The target is a DNA methylase from Candidatus Saccharibacteria, possibly just one domain of the enzyme. The binding site is a patch of helices and loops in the later part of its chain.

Target sequence: MPRKERKSHTAAEFDLDPLSSDTDLFRWFLLCYLFGKPIQSGVAVTTWKLFIEEKLDTPWAITEASEYELVRVLHRGGYTRYQHVTAHGLKVCMDRLIREYEGSLIYMLDSSLDEEEFSKRLQKLYGVGPKIAEIFTRETEEAFARRME

Starting design, a 65-residue minibinder: QIEALFKQYFALRSAGAASGESLAALRELFRKIIKQLRLIRKTSGGKKSKEYKKYKKLAKEIEKQ

The predicted pose of the binder on its target:
Amino acid sequence: MPRKERKSHTAAEFDLDPLSSDTDLFRWFLLCYLFGKPIQSGVAVTTWKLFIEEKLDTPWAITEASEYELVRVLHRGGYTRYQHVTAHGLKVCMDRLIREYEGSLIYMLDSSLDEEEFSKRLQKLYGVGPKIAEIFTRETEEAFARRME
Amino acid sequence: QIEALFKQYFALRSAGAASGESLAALRELFRKIIKQLRLIRKTSGGKKSKEYKKYKKLAKEIEKQ
Repeated sequence: MPRKERKSHTAAEFDLDPLSSDTDLFRWFLLCYLFGKPIQSGVAVTTWKLFIEEKLDTPWAITEASEYELVRVLHRGGYTRYQHVTAHGLKVCMDRLIREYEGSLIYMLDSSLDEEEFSKRLQKLYGVGPKIAEIFTRETEEAFARRME
Repeated sequence: QIEALFKQYFALRSAGAASGESLAALRELFRKIIKQLRLIRKTSGGKKSKEYKKYKKLAKEIEKQ
């Protein structure tokens, strides 16, 4: 079923190579997180670019920023209606990622026995449901095949 | 080989290492343990292997700490 162009984007589309660095994998995660609300994809992408421009593209930067600062960036991107719940969710999500996985999605991936376990761990992060996990893990599928080989 | 990694992990943890460097070392040892678990699964008959199940259980117990 050729539904990819209607719902999904690829990391390469945004000049990301997620398995090449923690930075690219995290930036991809952040974009997928912003796709989790019913908002136009162009608005999510614009907001995501603002996060990167403001250096809010690491777990530590997001937890160090106030919730108010995150709301302001989300609002500037046009990510309205959901800016408060998303700002709160990002801070809770990143706090757990830092505490449990040293702030590294590469470490979460490397400490997972297979992709099923990785997806379950992602979904324990606040605000990460099946939709976000499915979009995100499309770009990490090959890591489990290659690390086994 | 995996038993040596577990022994190193427990030795480092029991030394009372709460510093950032000690935590990073524990996490690196755990990453190596998981890599060996994947290899055991591949080479010993899959997820039902007694060897795999034994070490998987231990890895899960230490991760929940």

All structures and outcomes here are computed, and the verdicts describe predicted interface quality, untested by experiment.

The site centers on the target's Tyr107 to Asp114, with Glu102, Glu117, Arg121 and Arg147 to Glu149 nearby. The binder meets it mainly with its second and third helices. Below, residues numbered up to 65 are the binder's and higher numbers are the target's. Each round modifies the baseline, the best design so far, and is compared with it.

Round 1 replaces phenylalanine 30 with lysine, arginine 38 with isoleucine, lysine 42 with methionine and lysine 47 with glutamate. The result is a large predicted loss. In the baseline, Phe30 rests on the target's Ser111, Arg38 hydrogen-bonds to the backbone of Leu109, Asp110 and Ser112, Lys42 bonds to the Met148 backbone, and Lys47, in a loop, pairs with Asp114. The variant cannot be placed reliably. Isoleucine and methionine side chains cannot donate those bonds, and glutamate could repel Asp114, so there are several plausible causes.

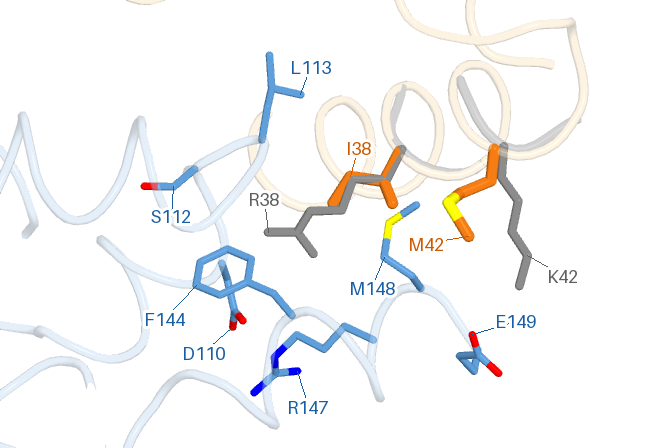
Arginine 38 to isoleucine and lysine 42 to methionine, overlaid on the baseline pose near Asp110, Ser112 and Met148, with old side chains gray, new ones orange and target residues blue. The close-ups each come from a single predicted structure, whose polar contacts are dashed; the text goes by what most predictions agree on, which may be fewer bonds.

Round 2 changes arginine 27 to lysine and leucine 37 to tyrosine, both in the second helix. The predicted effect is strongly negative. Arg27 lies against the target's Glu102 and Tyr107 and bonds to the Arg99 backbone, while Leu37 meets Leu113. No trustworthy pose emerges for the variant. Lysine keeps the charge but lacks arginine's flat guanidinium group, and tyrosine may be too bulky for the leucine pairing.

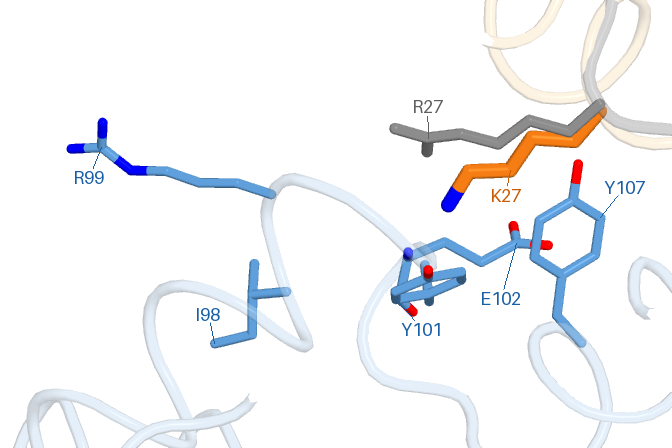
Arginine 27 to lysine, overlaid on the baseline pose near Arg99, Glu102 and Tyr107.

Round 3 takes phenylalanine 30 to leucine, isoleucine 34 to methionine, arginine 38 to lysine and glutamate 63 to aspartate, for a large predicted loss. Ile34 sits on the target's Ser111 and Leu113, and Glu63, in the third helix, forms a salt bridge with Arg121. The variant's placement is uncertain. Each replacement preserves its chemical class, which suggests that shape and reach matter too.

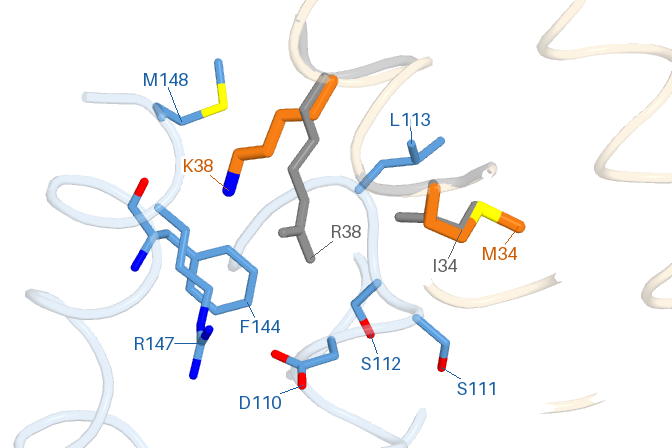
Arginine 38 to lysine and isoleucine 34 to methionine, overlaid on the baseline pose near Asp110 to Leu113.

Round 4 changes arginine 41 to glutamine, lysine 47 to asparagine, lysine 56 to histidine and glutamate 63 to serine. Again the predicted loss is large. Arg41 bonds to the target's Leu113 backbone, pairs with Asp114 and leans on Met148, while Lys56 lies against Leu113. The variant has no dependable pose, perhaps because it lacks the charges that partner Asp114 and Arg121.

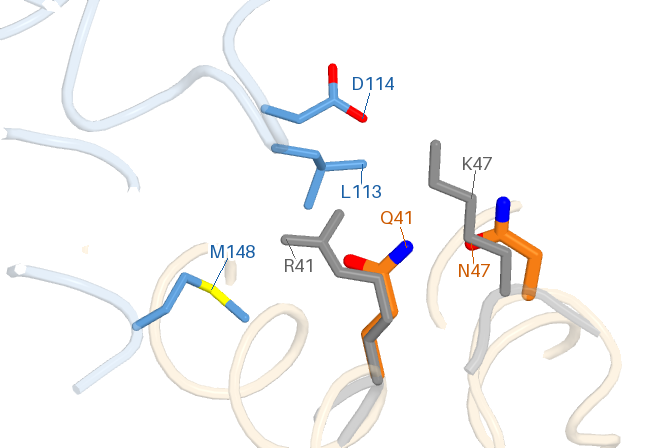
Arginine 41 to glutamine and lysine 47 to asparagine, overlaid on the baseline pose near Leu113, Asp114 and Met148.

In round 5, phenylalanine 30 goes to arginine and arginine 31 to lysine, with a strongly negative predicted effect. Arg31 forms a salt bridge with the target's Asp110, but the variant's pose is too uncertain to show whether lysine does. Since lysine keeps that charge, the more drastic swap of the ring over Ser111 for a charged group is the likelier cause.

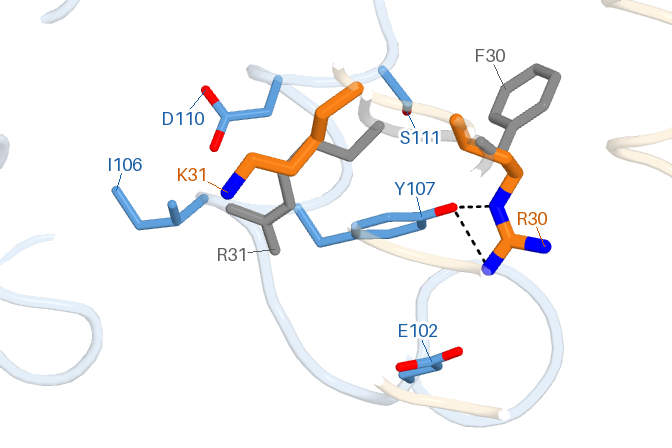
Arginine 31 to lysine and phenylalanine 30 to arginine, near Tyr107, Asp110 and Ser111.

Round 6 changes arginine 31 to valine and lysine 60 to arginine. This brings a predicted gain and becomes the baseline. Val31 gives up the salt bridge but nestles against both Tyr107 and Asp110 of the target. Arg60, in the third helix, keeps lysine's pairing with Glu117, still near the like-charged Arg121, and adds a hydrogen bond to the Ser111 backbone. Arg38 also settles against Arg147. Better nonpolar packing, the new bond or both could be responsible.

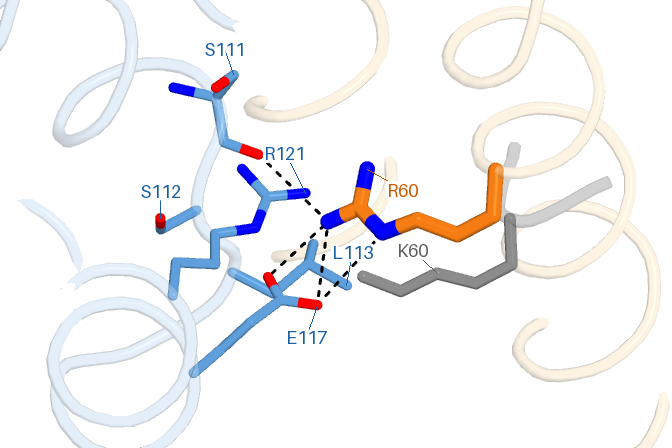
Lysine 60 to arginine, near Ser111, Glu117 and Arg121.

Round 7 takes arginine 27 to alanine, phenylalanine 30 to methionine, leucine 37 to glutamate and arginine 60 to alanine. A large predicted loss follows, with no reliable pose. The alanines cannot supply the salt bridges that Arg27 now makes with the target's Glu102 and Arg60 with Glu117. Glutamate also puts a charge where Leu37 meets the nonpolar Leu113, which is likely costly.

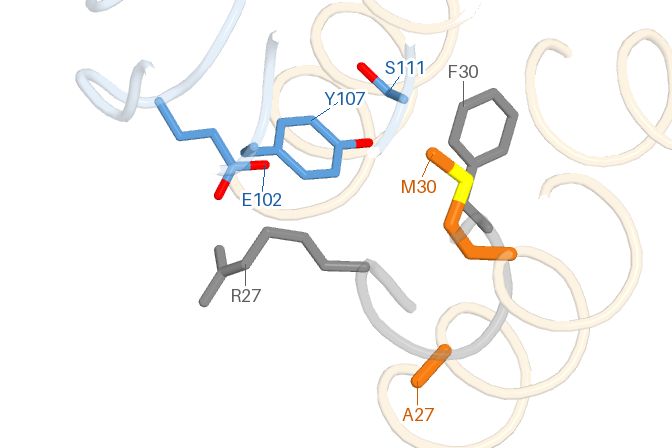
Arginine 27 to alanine and phenylalanine 30 to methionine, overlaid on the baseline pose near Glu102, Tyr107 and Ser111.

Round 8 changes glutamine 36 to glutamate and lysine 53 to glutamine. The predicted effect is neutral, and the baseline stays. Neither position touches the target consistently, before or after, which probably explains why these changes in charge are tolerated.

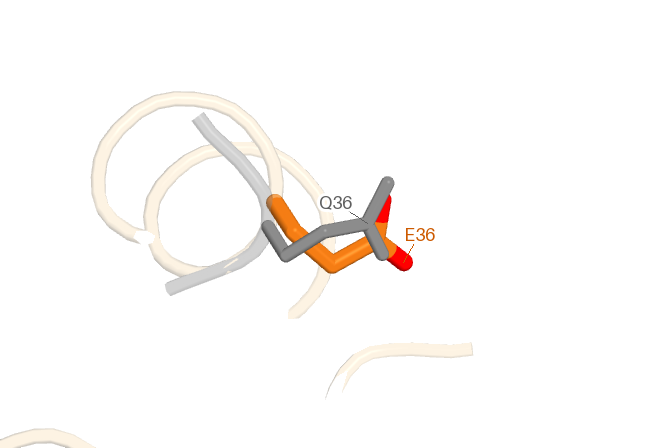
Glutamine 36 to glutamate, with no target residue close enough to draw.

Round 9 changes phenylalanine 30 to tyrosine, valine 31 to arginine, arginine 41 to lysine and arginine 60 to lysine. The predicted effect is strongly negative. Tyr30 and Arg31 keep their predecessors' packing, but Lys41 only grazes the target's Asp114 and Met148, and Lys60 has no lasting contact. Lys47 loses Asp114, and Lys42 loses a bond it has in this baseline to the Glu149 backbone. New hydrogen bonds from Arg27 and Arg38 apparently cannot offset the loosening around Asp114 and Glu117.

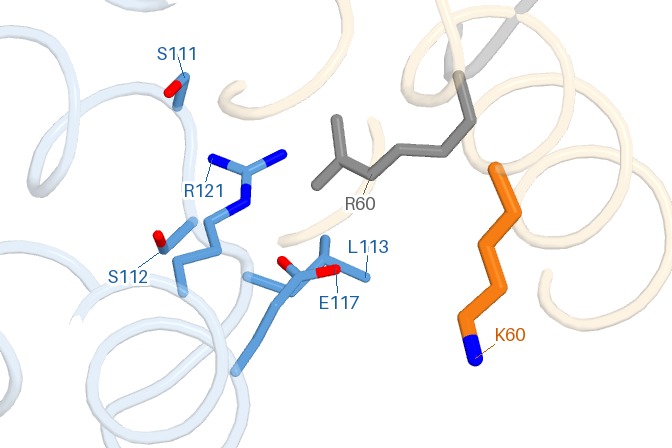
Arginine 60 to lysine, near Ser111, Glu117 and Arg121.

Round 10 takes glutamine 8 to glutamate, leucine 12 to valine, phenylalanine 30 to tyrosine and threonine 43 to glutamate. The prediction is essentially unchanged, so none is kept. Positions 8 and 12, in the first helix, and 43, in the second, make no regular target contact. Tyr30 covers Ser111 as phenylalanine does, suggesting that either ring serves. Lys42's bond to Glu149 disappears at no evident cost.

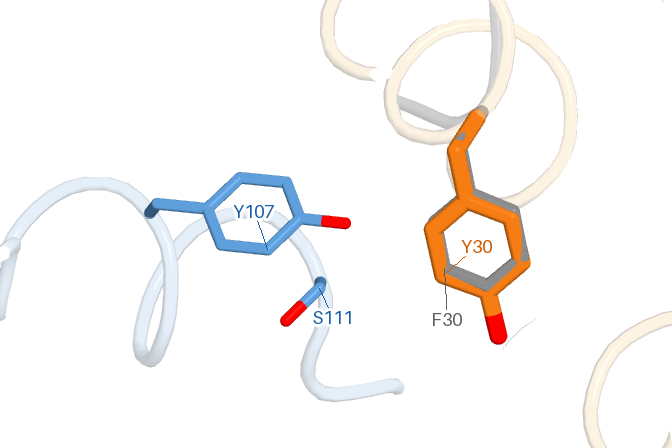
Phenylalanine 30 to tyrosine, beside Tyr107 and Ser111.

Round 11 pairs phenylalanine 30 to tyrosine with tyrosine 52 to glutamate, giving a predicted loss. Tyr30 again rests on the target's Ser111, and its tolerance in round 10 points toward position 52. That third-helix residue only brushes Leu113 in either form, so its effect may be indirect. Arg38 gains a bond to the Leu113 backbone, but Arg41 loses its own, and Lys47 parts from Asp114.

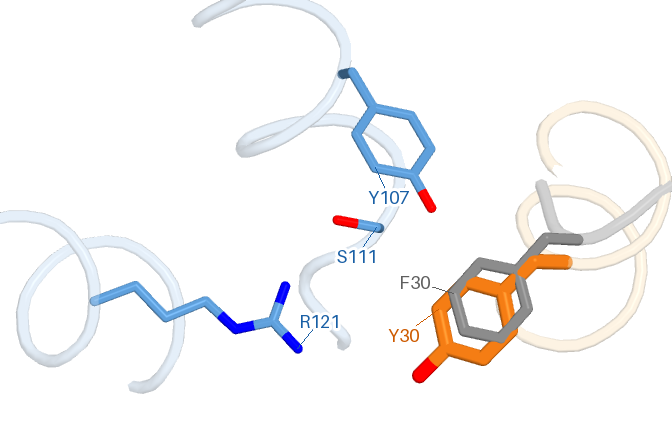
Phenylalanine 30 to tyrosine, with Tyr107, Ser111 and Arg121.

Round 12 changes leucine 23 to arginine, leucine 39 to lysine, threonine 43 to glutamate and glutamate 51 to valine. The predicted effect is positive, and all four enter the baseline. Leu23, in the second helix, has no stable partner, whereas the longer, charged Arg23 reaches the target's Glu102, joining Arg27 there. The other positions stay out of regular contact. The new salt bridge is the most natural explanation, though no variant isolates it.

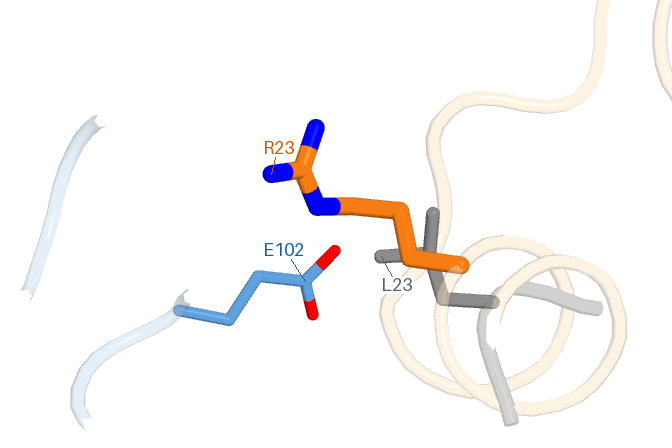
Leucine 23 to arginine, beside Glu102.

Round 13 takes arginine 23 to threonine, valine 31 to lysine, leucine 37 to isoleucine and arginine 41 to phenylalanine. The predicted loss is large. Thr23 hardly reaches the target's Glu102. Phe41 still leans on Met148 but cannot bond to Leu113 or pair with Asp114, and Lys47 loses Asp114 too. Ile37 keeps its Leu113 contact, Lys31 adds a salt bridge to Asp110, and Arg38 and Lys42 gain backbone bonds. These seem a poor exchange for the pairings lost at Glu102 and Asp114.

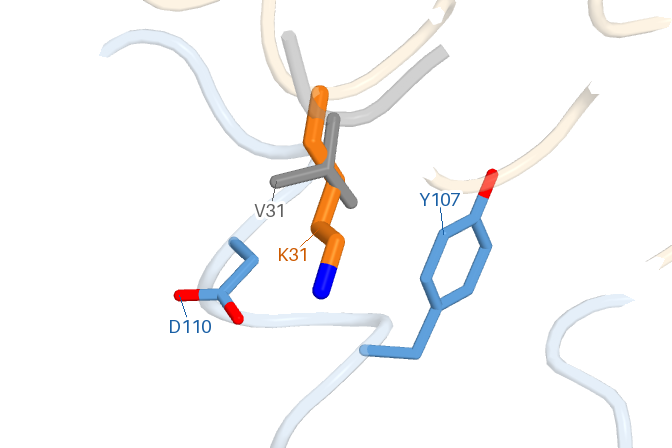
Valine 31 to lysine, beside Tyr107 and Asp110.

Round 14 changes glutamine 1 to serine and alanine 17 to serine, with no appreciable predicted effect, and the baseline stands. Both are loop positions that make no sustained contact with the target in either form.

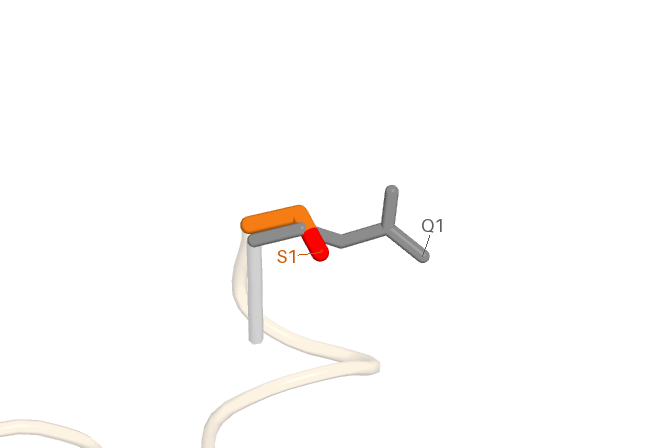
Glutamine 1 to serine, with no target residue near enough to show.

Round 15 changes arginine 27 to tryptophan, leucine 37 to alanine, arginine 38 to threonine and arginine 60 to methionine. The outcome is a large predicted loss, and the variant cannot be positioned with confidence. It removes the charges facing the target's Glu102 from position 27 and Glu117 from position 60, and shortens the side chains that reach Leu113 and the Asp110 and Ser112 backbone. Any of these could contribute.

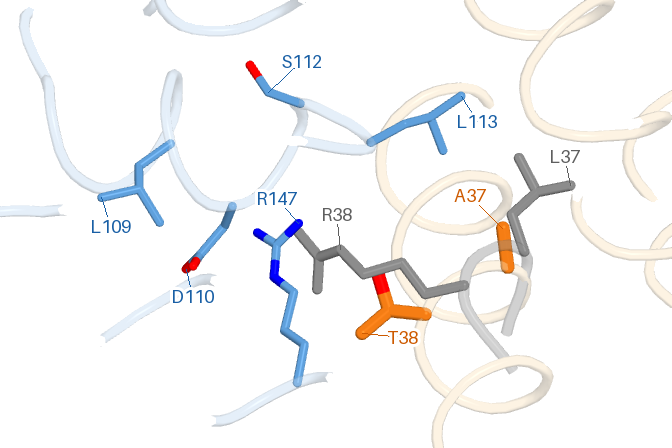
Arginine 38 to threonine and leucine 37 to alanine, overlaid on the baseline pose near Asp110, Ser112, Leu113 and Arg147.

Round 16 takes lysine 7 to alanine and lysine 53 to glutamine. There is neither predicted gain nor loss, so the baseline remains. These first- and third-helix positions have no persistent target partner before or after, and their charges appear dispensable.

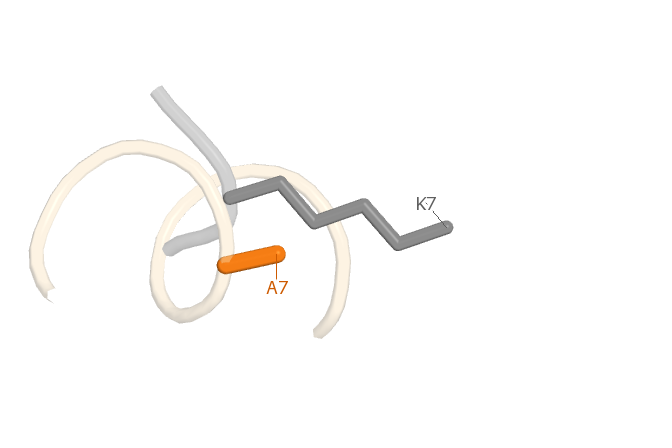
Lysine 7 to alanine, with no target residue within drawing range.

Round 17 changes valine 31 to proline and arginine 60 to lysine. The predicted effect is about neutral, and neither is adopted. Pro31 fits against the target's Tyr107 and Asp110 as valine does, although proline usually strains a helix. Lys60 keeps the Glu117 salt bridge but not the Ser111 bond. This hints that the bond is optional and that a compact nonpolar residue at 31 mattered more in round 6.

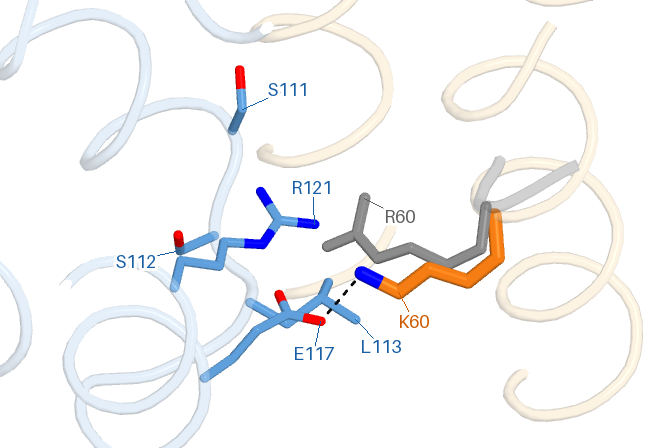
Arginine 60 to lysine, with Ser111, Glu117 and Arg121.

The best design is therefore that of round 12, carrying Arg23, Val31, Lys39, Glu43, Val51 and Arg60. Its modelled interface is confident and represents a large predicted gain over the start.

Final sequence: QIEALFKQYFALRSAGAASGESRAALRELFVKIIKQLRKIRKESGGKKSKVYKKYKKLAREIEKQ

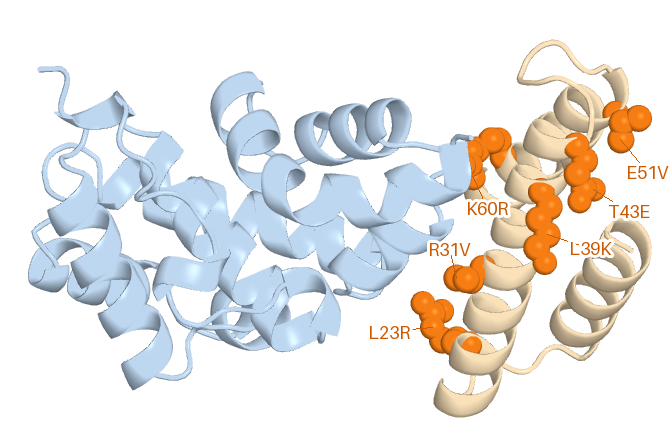
The whole final complex, with the target pale blue, the binder pale orange and side chains that differ from the start as orange spheres.

Against this target, the predictions favor a nonpolar center ringed by charged partners, though grouped replacements leave individual contributions uncertain. The center wants an aromatic ring at binder position 30 over the target's Ser111, a compact nonpolar residue at 31 against Tyr107 and Asp110, and aliphatic side chains at 34 and 37 against Leu113. Around it, the favored pattern is arginine at 23 and 27 for Glu102, Arg38 for the Asp110 and Ser112 backbone, Arg41 and Lys47 for Asp114, arginine or lysine at 60 for Glu117, and Glu63 for Arg121.

The predictions argue against putting charge at 30 or 37, stripping Asp114 of its partners, changing Tyr52 to glutamate, or assuming that lysine can stand in for arginine at 27, 38 or 41. Positions away from the target, such as 1, 7, 8, 12, 17, 36 and 53, appear to leave the most freedom.